# A nanobody against a bacterial acyl-CoA thioesterase

The target, a bacterial acyl-CoA thioesterase: MLGGHVMHLVDLCGAIAAMRHARCSVVTASVDQMTFLHPIRIGELVLLKSQVNRVFRTSMEVGVKVWVENLHSGHMRHTSSAYLTFVALDRAGNRVLLHPVVPETDEEKRRFSEAAERRAYRLAFKEKTKTDSGQTA

The starting nanobody, numbered sequentially along its chain: EVQLVESGGGVVQPGGSLRLSCAASGSISSEPLNAWYRQAPGKQRELVALIAASGRIDSADSVKGRFTISRVNAKDTVYLQMNSLRPEDTALYYCYMVNIRGEDDSQYWGQGTLVTVSS

Predicted structure:
């Protein structure tokens, strides 16, 4: 299975979680880098599980876990995780304010905190480092 | 609004050490990430090291093993310990902070502190 096919399914799975939360259209704003340990083999079942980790205001981070099951043995292994940012849009294309996620369990709190960290990383790595070059002699 | 003020830059010989400090005008304890960037003359600004609130650290390959970023929330201060300095480390060093406040995320930069490594 080509990696591009899995990434498409990851985006779709994440979009479903985002749309269920927002109850409107969503668009993918970013996808964090993900790594697969090994290619997914022919005849293996791919399972995708997604959850909204954090709402920022009109955007949200969705985590998608990728599992592989051997259909003969039933053995499952986690092979990758992806983190996507979706933006909610109304019919006119305007951003929509989202109901926040309130984490309750320790795992939800960890996902919530780590989502802010990943967003901060994305902002930091997007910096082209063009300083404000208004310095003159 | 948060202001960042760097200090600790100067002139040092190759192999020497400097410790940069970045004092924030407000609390940094709830902010998810701080970093140091640098810009050498005629070059683009580049990430040197970053530290997340979780304690995770990431550094440029060119400085791994030589530079250590740290964060002391009680002092609202971020540090960069620079050891084994090389002439190619000569640059203006900038402190950086990200506030995650929903859609209006804010990025803050200091004015920079100059580090010169020359024999």
């Amino acid at each position: 299975m080509l990696g591009g096919h899995v990434m498409h399914l990851v985006d779709l799975c994440g979009a479903i979680a985002a749309m269920r939360h927002a109850r409107c259209s969503v668009v993918t704003a970013s996808v964090d880098q993900m790594t697969f340990l090994h290619p997914i083999r022919i005849g293996e079942l791919v399972l995708l599980k997604s959850q909204v980790n954090r709402v920022f205001r009109t955007s949200m981070e969705v985590g998608v876990k990728v599992w592989v099951e051997n259909l003969h043995s039933g053995h499952m292994r986690h092979t990758s995780s992806a983190y996507l940012t979706f933006v909610a849009l109304d019919r006119a294309g305007n951003r929509v304010l989202l109901h926040p996620v309130v984490p309750e369990t320790d795992e939800e709190k960890r996902r919530f905190s780590e989502a802010a960290e990943r967003r901060a990383y994305r902002l930091a790595f997007k910096e082209k480092t063009k300083t404000d070059s208004g310095q003159t002699a | 609004e948060v202001q960042l003020v760097e200090s600790g830059g100067g002139v040092v010989q190759p192999g020497g050490s400097l410790r940069l400090s970045c004092a924030a005008s407000g609390s940094i304890s709830s902010e998810p990430l701080n970093a140091w960037y640098r810009q050498a003359p005629g070059k683009q600004r580049e990430l040197v090291a970053l530290i997340a609130a979780s304690g995770r650290i990431d550094s440029a390959d060119s400085v791994k093993g030589r530079f250590t970023i740290s964060r002391v929330n009680a002092k609202d201060t971020v540090y960069l310990q620079m050891n084994s300095l090389r002439p190619e480390d000569t640059a203006l060093y900038y402190c950086y902070m990200v506030n995650i406040r929903g859609e209006d995320d804010s990025q803050y930069w200091g004015q920079g502190t100059l580090v010169t490594v020359s024999s």

Every structure and outcome here comes from computer prediction, not from measurement.

## 1. R56->Y and I100->Y

Consider R56->Y with I100->Y. Predicted affinity falls far below that of the starting design, our baseline. Binder R56, in CDR2, only grazes target E117 and Y121, while I100, in CDR3, nestles against target F56, R119 and A120. The variant cannot be placed reliably. Tyrosine may be too bulky at 100, but we cannot separate the two substitutions. We keep neither.

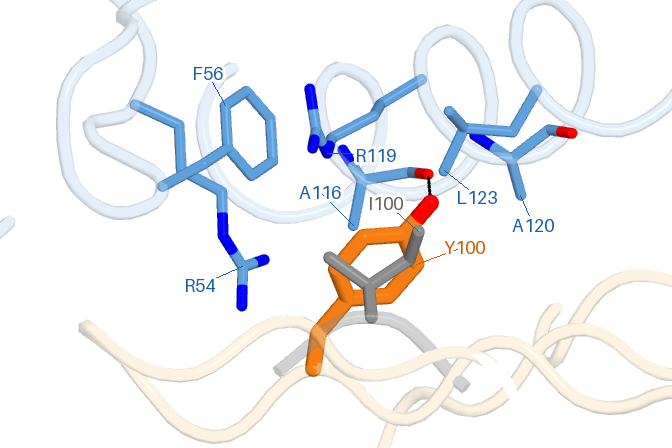
I100->Y near target F56, R119 and A120, with the old side chain gray, the new one orange and target residues blue. Throughout, dashed lines are the polar contacts of just the one model drawn; only those that persist from model to model count as bonds in the text.

## 2. S54->E

We try S54->E, and modelled binding drops. This CDR2 serine hydrogen-bonds to E117 on a target helix. With glutamate, no dependable pose emerges, plausibly because a small hydrogen-bond donor gives way to a longer acid facing another acid. Serine stays.

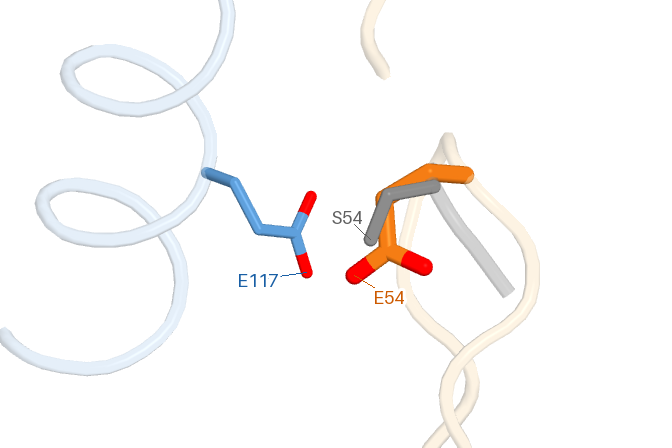
S54->E beside target E117.

## 3. A52->L

Give the binder A52->L, and the complex is predicted to be more stable. Both CDR2 side chains rest against target E117, but leucine offers more nonpolar surface. Nearby, binder P32 now reaches target E117, L33 reaches target A124, and the S54 backbone hydrogen-bonds to E117. Leucine seems to seat the binder more snugly along the helix. This becomes the baseline.

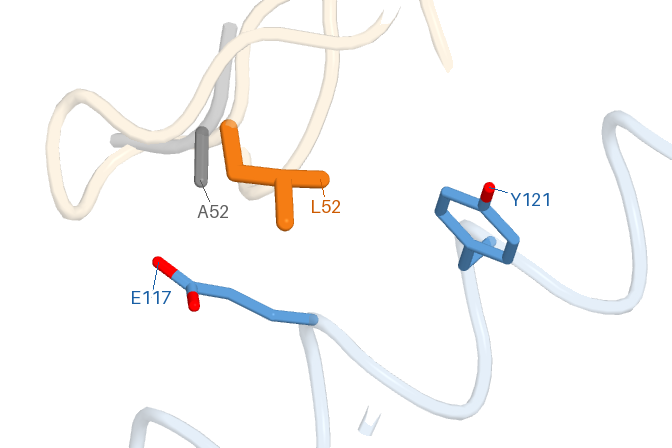
A52->L with target E117 and Y121.

## 4. E31->D

Next comes E31->D, which computes as worse than the baseline. In CDR1, E31 has no persistent partner, whereas the shorter aspartate forms a salt bridge with target R54 and touches A116. CDR3 gains contacts too, but binder P32 loses target A116, E117 and A120. The trade appears unfavorable here, so we keep glutamate.

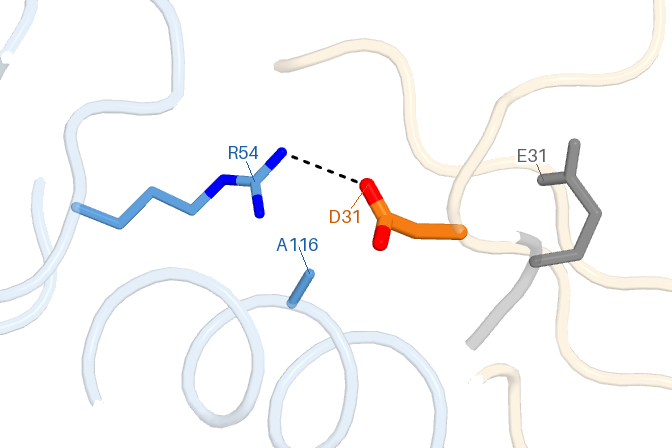
E31->D with target R54 and A116.

## 5. Y96->L

Now look at Y96->L, which is predicted to reduce binding. At the base of CDR3, tyrosine lies against target A124 and E127. Leucine only brushes A124, and binder E103 also loses its salt bridge to target R57. The ring probably covers a stretch of helix that leucine cannot span, and we retain it.

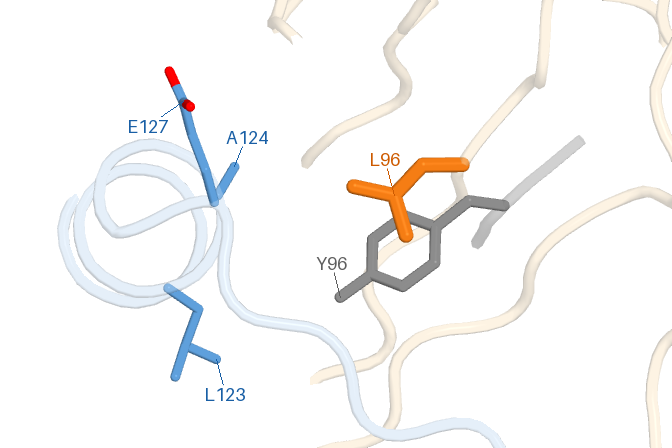
Y96->L facing target L123, A124 and E127.

## 6. E31->D, A53->S and R101->P

With E31->D, A53->S and R101->P, predicted binding is greatly weakened. Binder D31 again pairs with target R54, and P32 again loses the helix. In CDR2, position 53 gives up its backbone hydrogen bond to target E117. In CDR3, proline replaces an unengaged arginine and just skims target R54 and F56. The drop exceeds that of D31 alone, suggesting an added cost from one or both companions. The baseline stands.

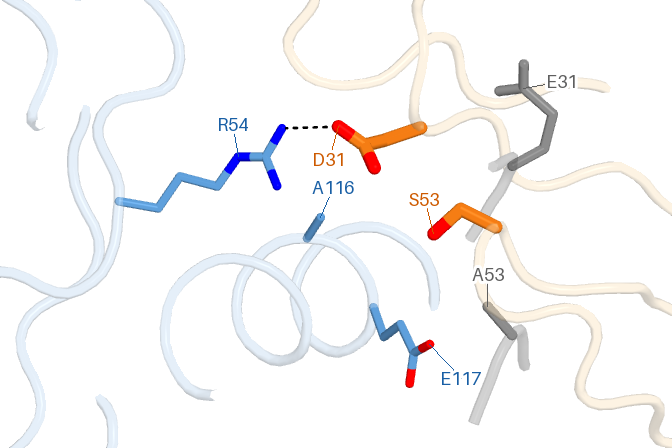
E31->D and A53->S near target R54, A116 and E117.

## 7. L50->Y and I100->A

Consider L50->Y with I100->A. Predicted affinity is sharply lowered. Binder L50, in CDR2, leans on target Y121, and I100 on target F56, R119 and A120. The variant finds no trustworthy placement. Tyrosine could crowd the first site, and alanine could leave a gap at the second. Neither is tested alone, and we discard both.

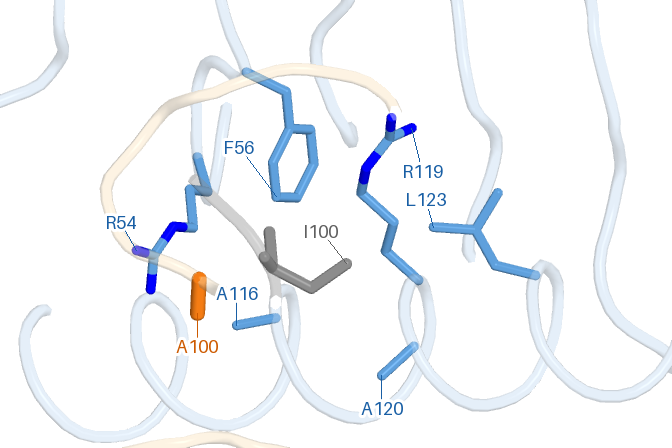
I100->A near target F56, R119 and A120.

## 8. R56->N, D58->Y and Q107->H

We try R56->N, D58->Y and Q107->H, and modelled binding drops steeply. In CDR2, position 56 is unengaged either way, while tyrosine at 58 forfeits aspartate's hydrogen bond to target Y121. In CDR3, histidine turns a glancing contact with target E127 into packing and a hydrogen bond. Binder E31 gains target R54, but P32 leaves the helix. The losses apparently dominate, though we cannot blame one substitution. None carries forward.

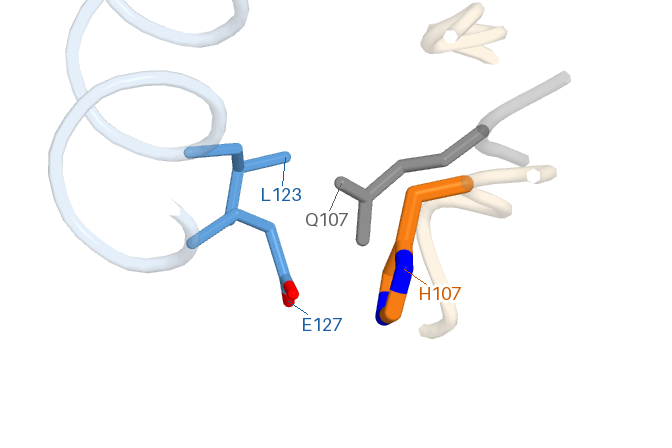
Q107->H beside target L123 and E127.

## 9. L52->I

Give the binder L52->I, and we expect a less stable complex. Both isomers touch target E117, so the contacts do not explain the difference. Perhaps isoleucine, which branches nearer the backbone, fits this CDR2 site less comfortably. Leucine stays.

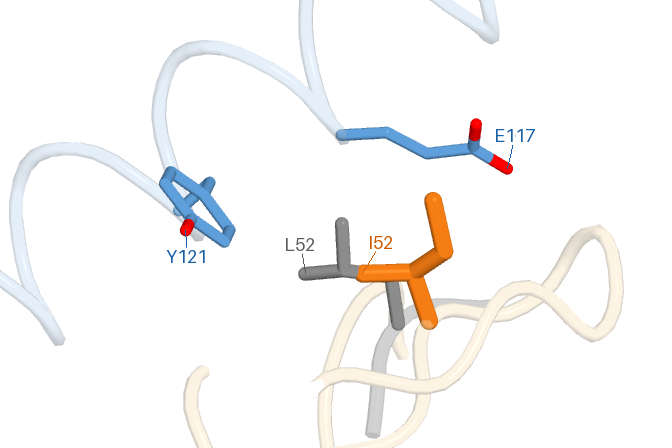
L52->I with target E117 and Y121.

## 10. A53->S and S54->D

Next, A53->S with S54->D computes as worse than the baseline. Binder S53 adds a side-chain hydrogen bond to target E117. Position 54 loses its own, keeping the backbone bond but placing a negative charge near target E114 and E117. New bonds elsewhere, including a salt bridge from binder R56 to target E117, do not compensate. Repulsion is a plausible cause, echoing round 2, and we drop the pair.

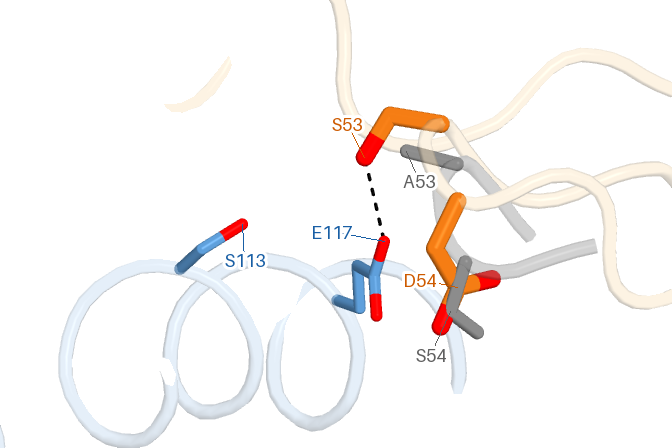
A53->S and S54->D near target S113 and E117.

## 11. S54->I, V98->T and D105->G

Now look at S54->I, V98->T and D105->G, together predicted to reduce binding severely. Isoleucine cannot make the serine's side-chain hydrogen bond to target E117. In CDR3, threonine brings polarity where valine meets target A120, and glycine removes the side chain that touches target L123 and forms a salt bridge with R119. Any of these could matter, and the model gives no credible pose to inspect. The baseline is unchanged.

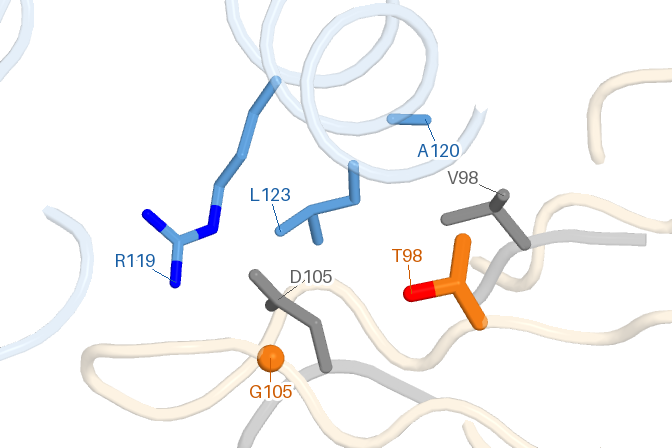
V98->T and D105->G near target R119, A120 and L123.

## 12. L33->K, R56->L and V98->L

With L33->K, R56->L and V98->L, predicted binding is much weaker. Binder L33, in CDR1, covers target A120 and A124, V98 shares A120, and R56 has no lasting partner. The variant's position is too uncertain to read contacts from. These alanines form a flat, nonpolar patch that may reject lysine's charge or the extra bulk at 98. We keep none of the three.

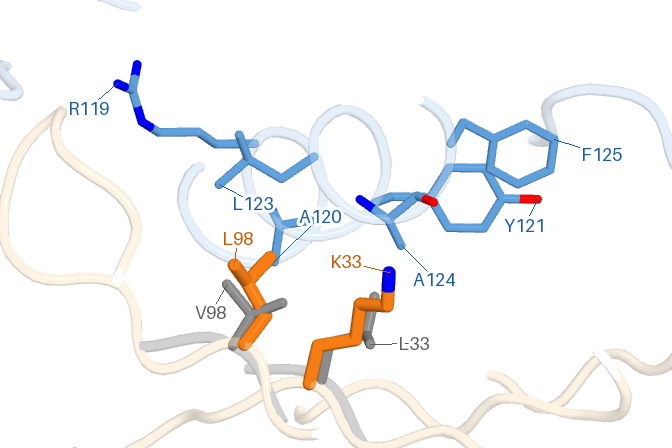
L33->K and V98->L near target A120, L123 and A124, with the variant laid onto the earlier design's pose.

## 13. A53->S, E103->Q and D105->V

Consider A53->S, E103->Q and D105->V. Predicted affinity is raised. The pose shifts, and binder S53 adds a hydrogen bond to target E117.

In CDR3, E103 has salt bridges with target R57 and R95 and hydrogen bonds to T58 and S59. Glutamine gives these up, lying along target V55, F56, R57 and P100 and bonding to the R57 backbone. Valine at 105 leaves target R119 and L123 for F56, a natural nonpolar partner.

Binder D104 takes over the salt bridge to target R57, the G102 backbone bonds to target R54, and L52 reaches target Y121, although I100 loses target A120. The rearranged loop may simply fit better, but the credit belongs to the set, which becomes the baseline.

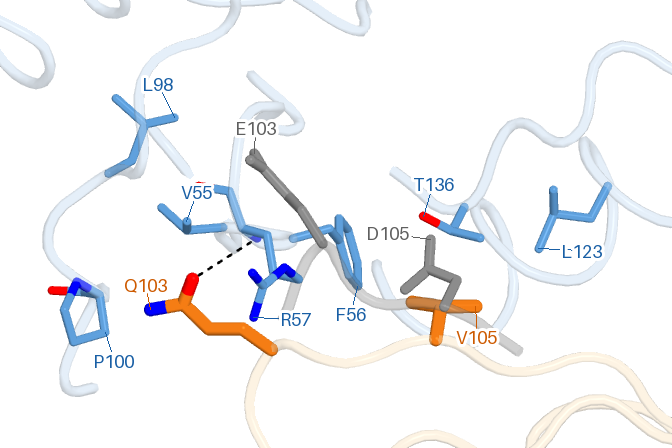
E103->Q and D105->V near target V55, F56, R57 and P100, with the old binder laid onto the new pose.

## 14. P32->R and D58->E

We try P32->R with D58->E, and modelled binding rises. In CDR1, proline touches target A116, E117 and A120, while arginine holds no stable contact. Binder E31 instead engages target R54 and A116, V98 reaches target L123, and S53 loses its backbone bond to target E117. In CDR2, the longer glutamate keeps the hydrogen bond to target Y121 and also rests against it.

Losing P32's contacts accompanies weaker predictions in rounds 4, 6 and 8, yet those contacts prove dispensable in this design. The added packing at 58 may help, though it is not isolated. Both substitutions enter the baseline.

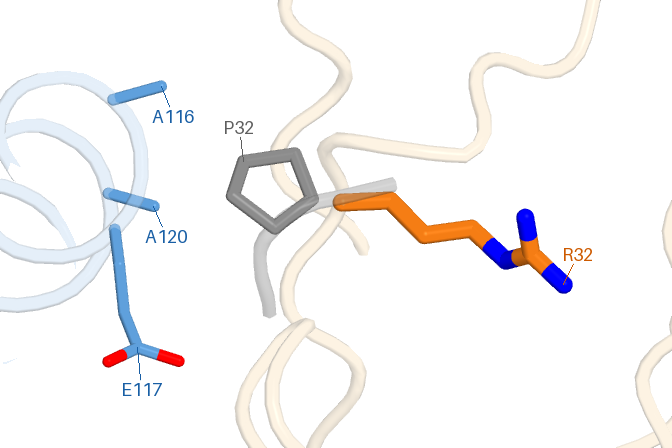
P32->R near target A116, E117 and A120.

## 15. L52->H and D104->I

Give the binder L52->H and D104->I, and we expect a far less stable complex. Histidine puts a polar ring where leucine fits against target E117 and Y121, and isoleucine removes CDR3's salt bridge to target R57. No convincing pose remains, and either change could be responsible. We keep the baseline.

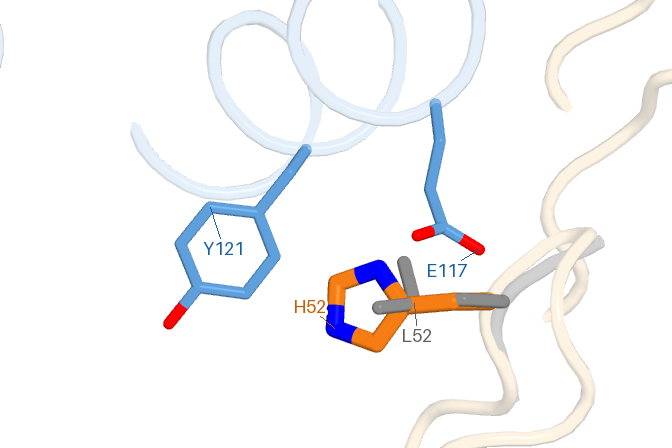
L52->H near target E117 and Y121, with the variant laid onto the earlier design's pose.

## What the predictions favor

The best design comes from round 14 and carries P32->R, A52->L, A53->S, D58->E, E103->Q and D105->V. It is predicted to bind far better than the start, with a confidently modelled interface.

Its sequence: EVQLVESGGGVVQPGGSLRLSCAASGSISSERLNAWYRQAPGKQRELVALILSSGRIESADSVKGRFTISRVNAKDTVYLQMNSLRPEDTALYYCYMVNIRGQDVSQYWGQGTLVTVSS

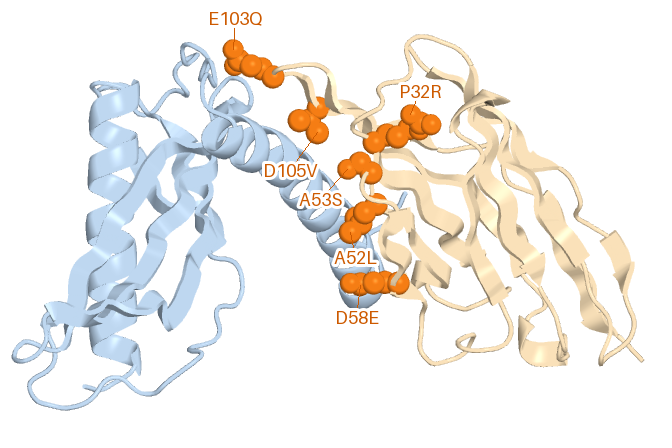
The final complex, with the target pale blue, the binder pale orange and side chains that differ from the start as orange spheres.

The predictions favor nonpolar cover along the target helix from A116 to E127, supplied by binder L33, L50, L52, Y96, V98 and I100. Single substitutions support leucine over alanine or isoleucine at 52, and tyrosine over leucine at 96. Framework Y37, R45 and W109 meet target E127.

Facing target E117, the models favor small hydrogen-bond donors, as in binder S53 and S54, while target Y121 pairs with binder E58. Beside the helix, binder E31 and D104 offer acids to target R54 and R57, and neutral Q103 and V105 cover target F56, though these roles emerge only from combined substitutions.

The predictions argue against an acid at binder 54 and against shortening E31. On less direct evidence, they also discourage resizing I100 or bringing charge onto the target's alanine patch. A new salt bridge alone does not ensure a better prediction, since the neighboring packing can change with it.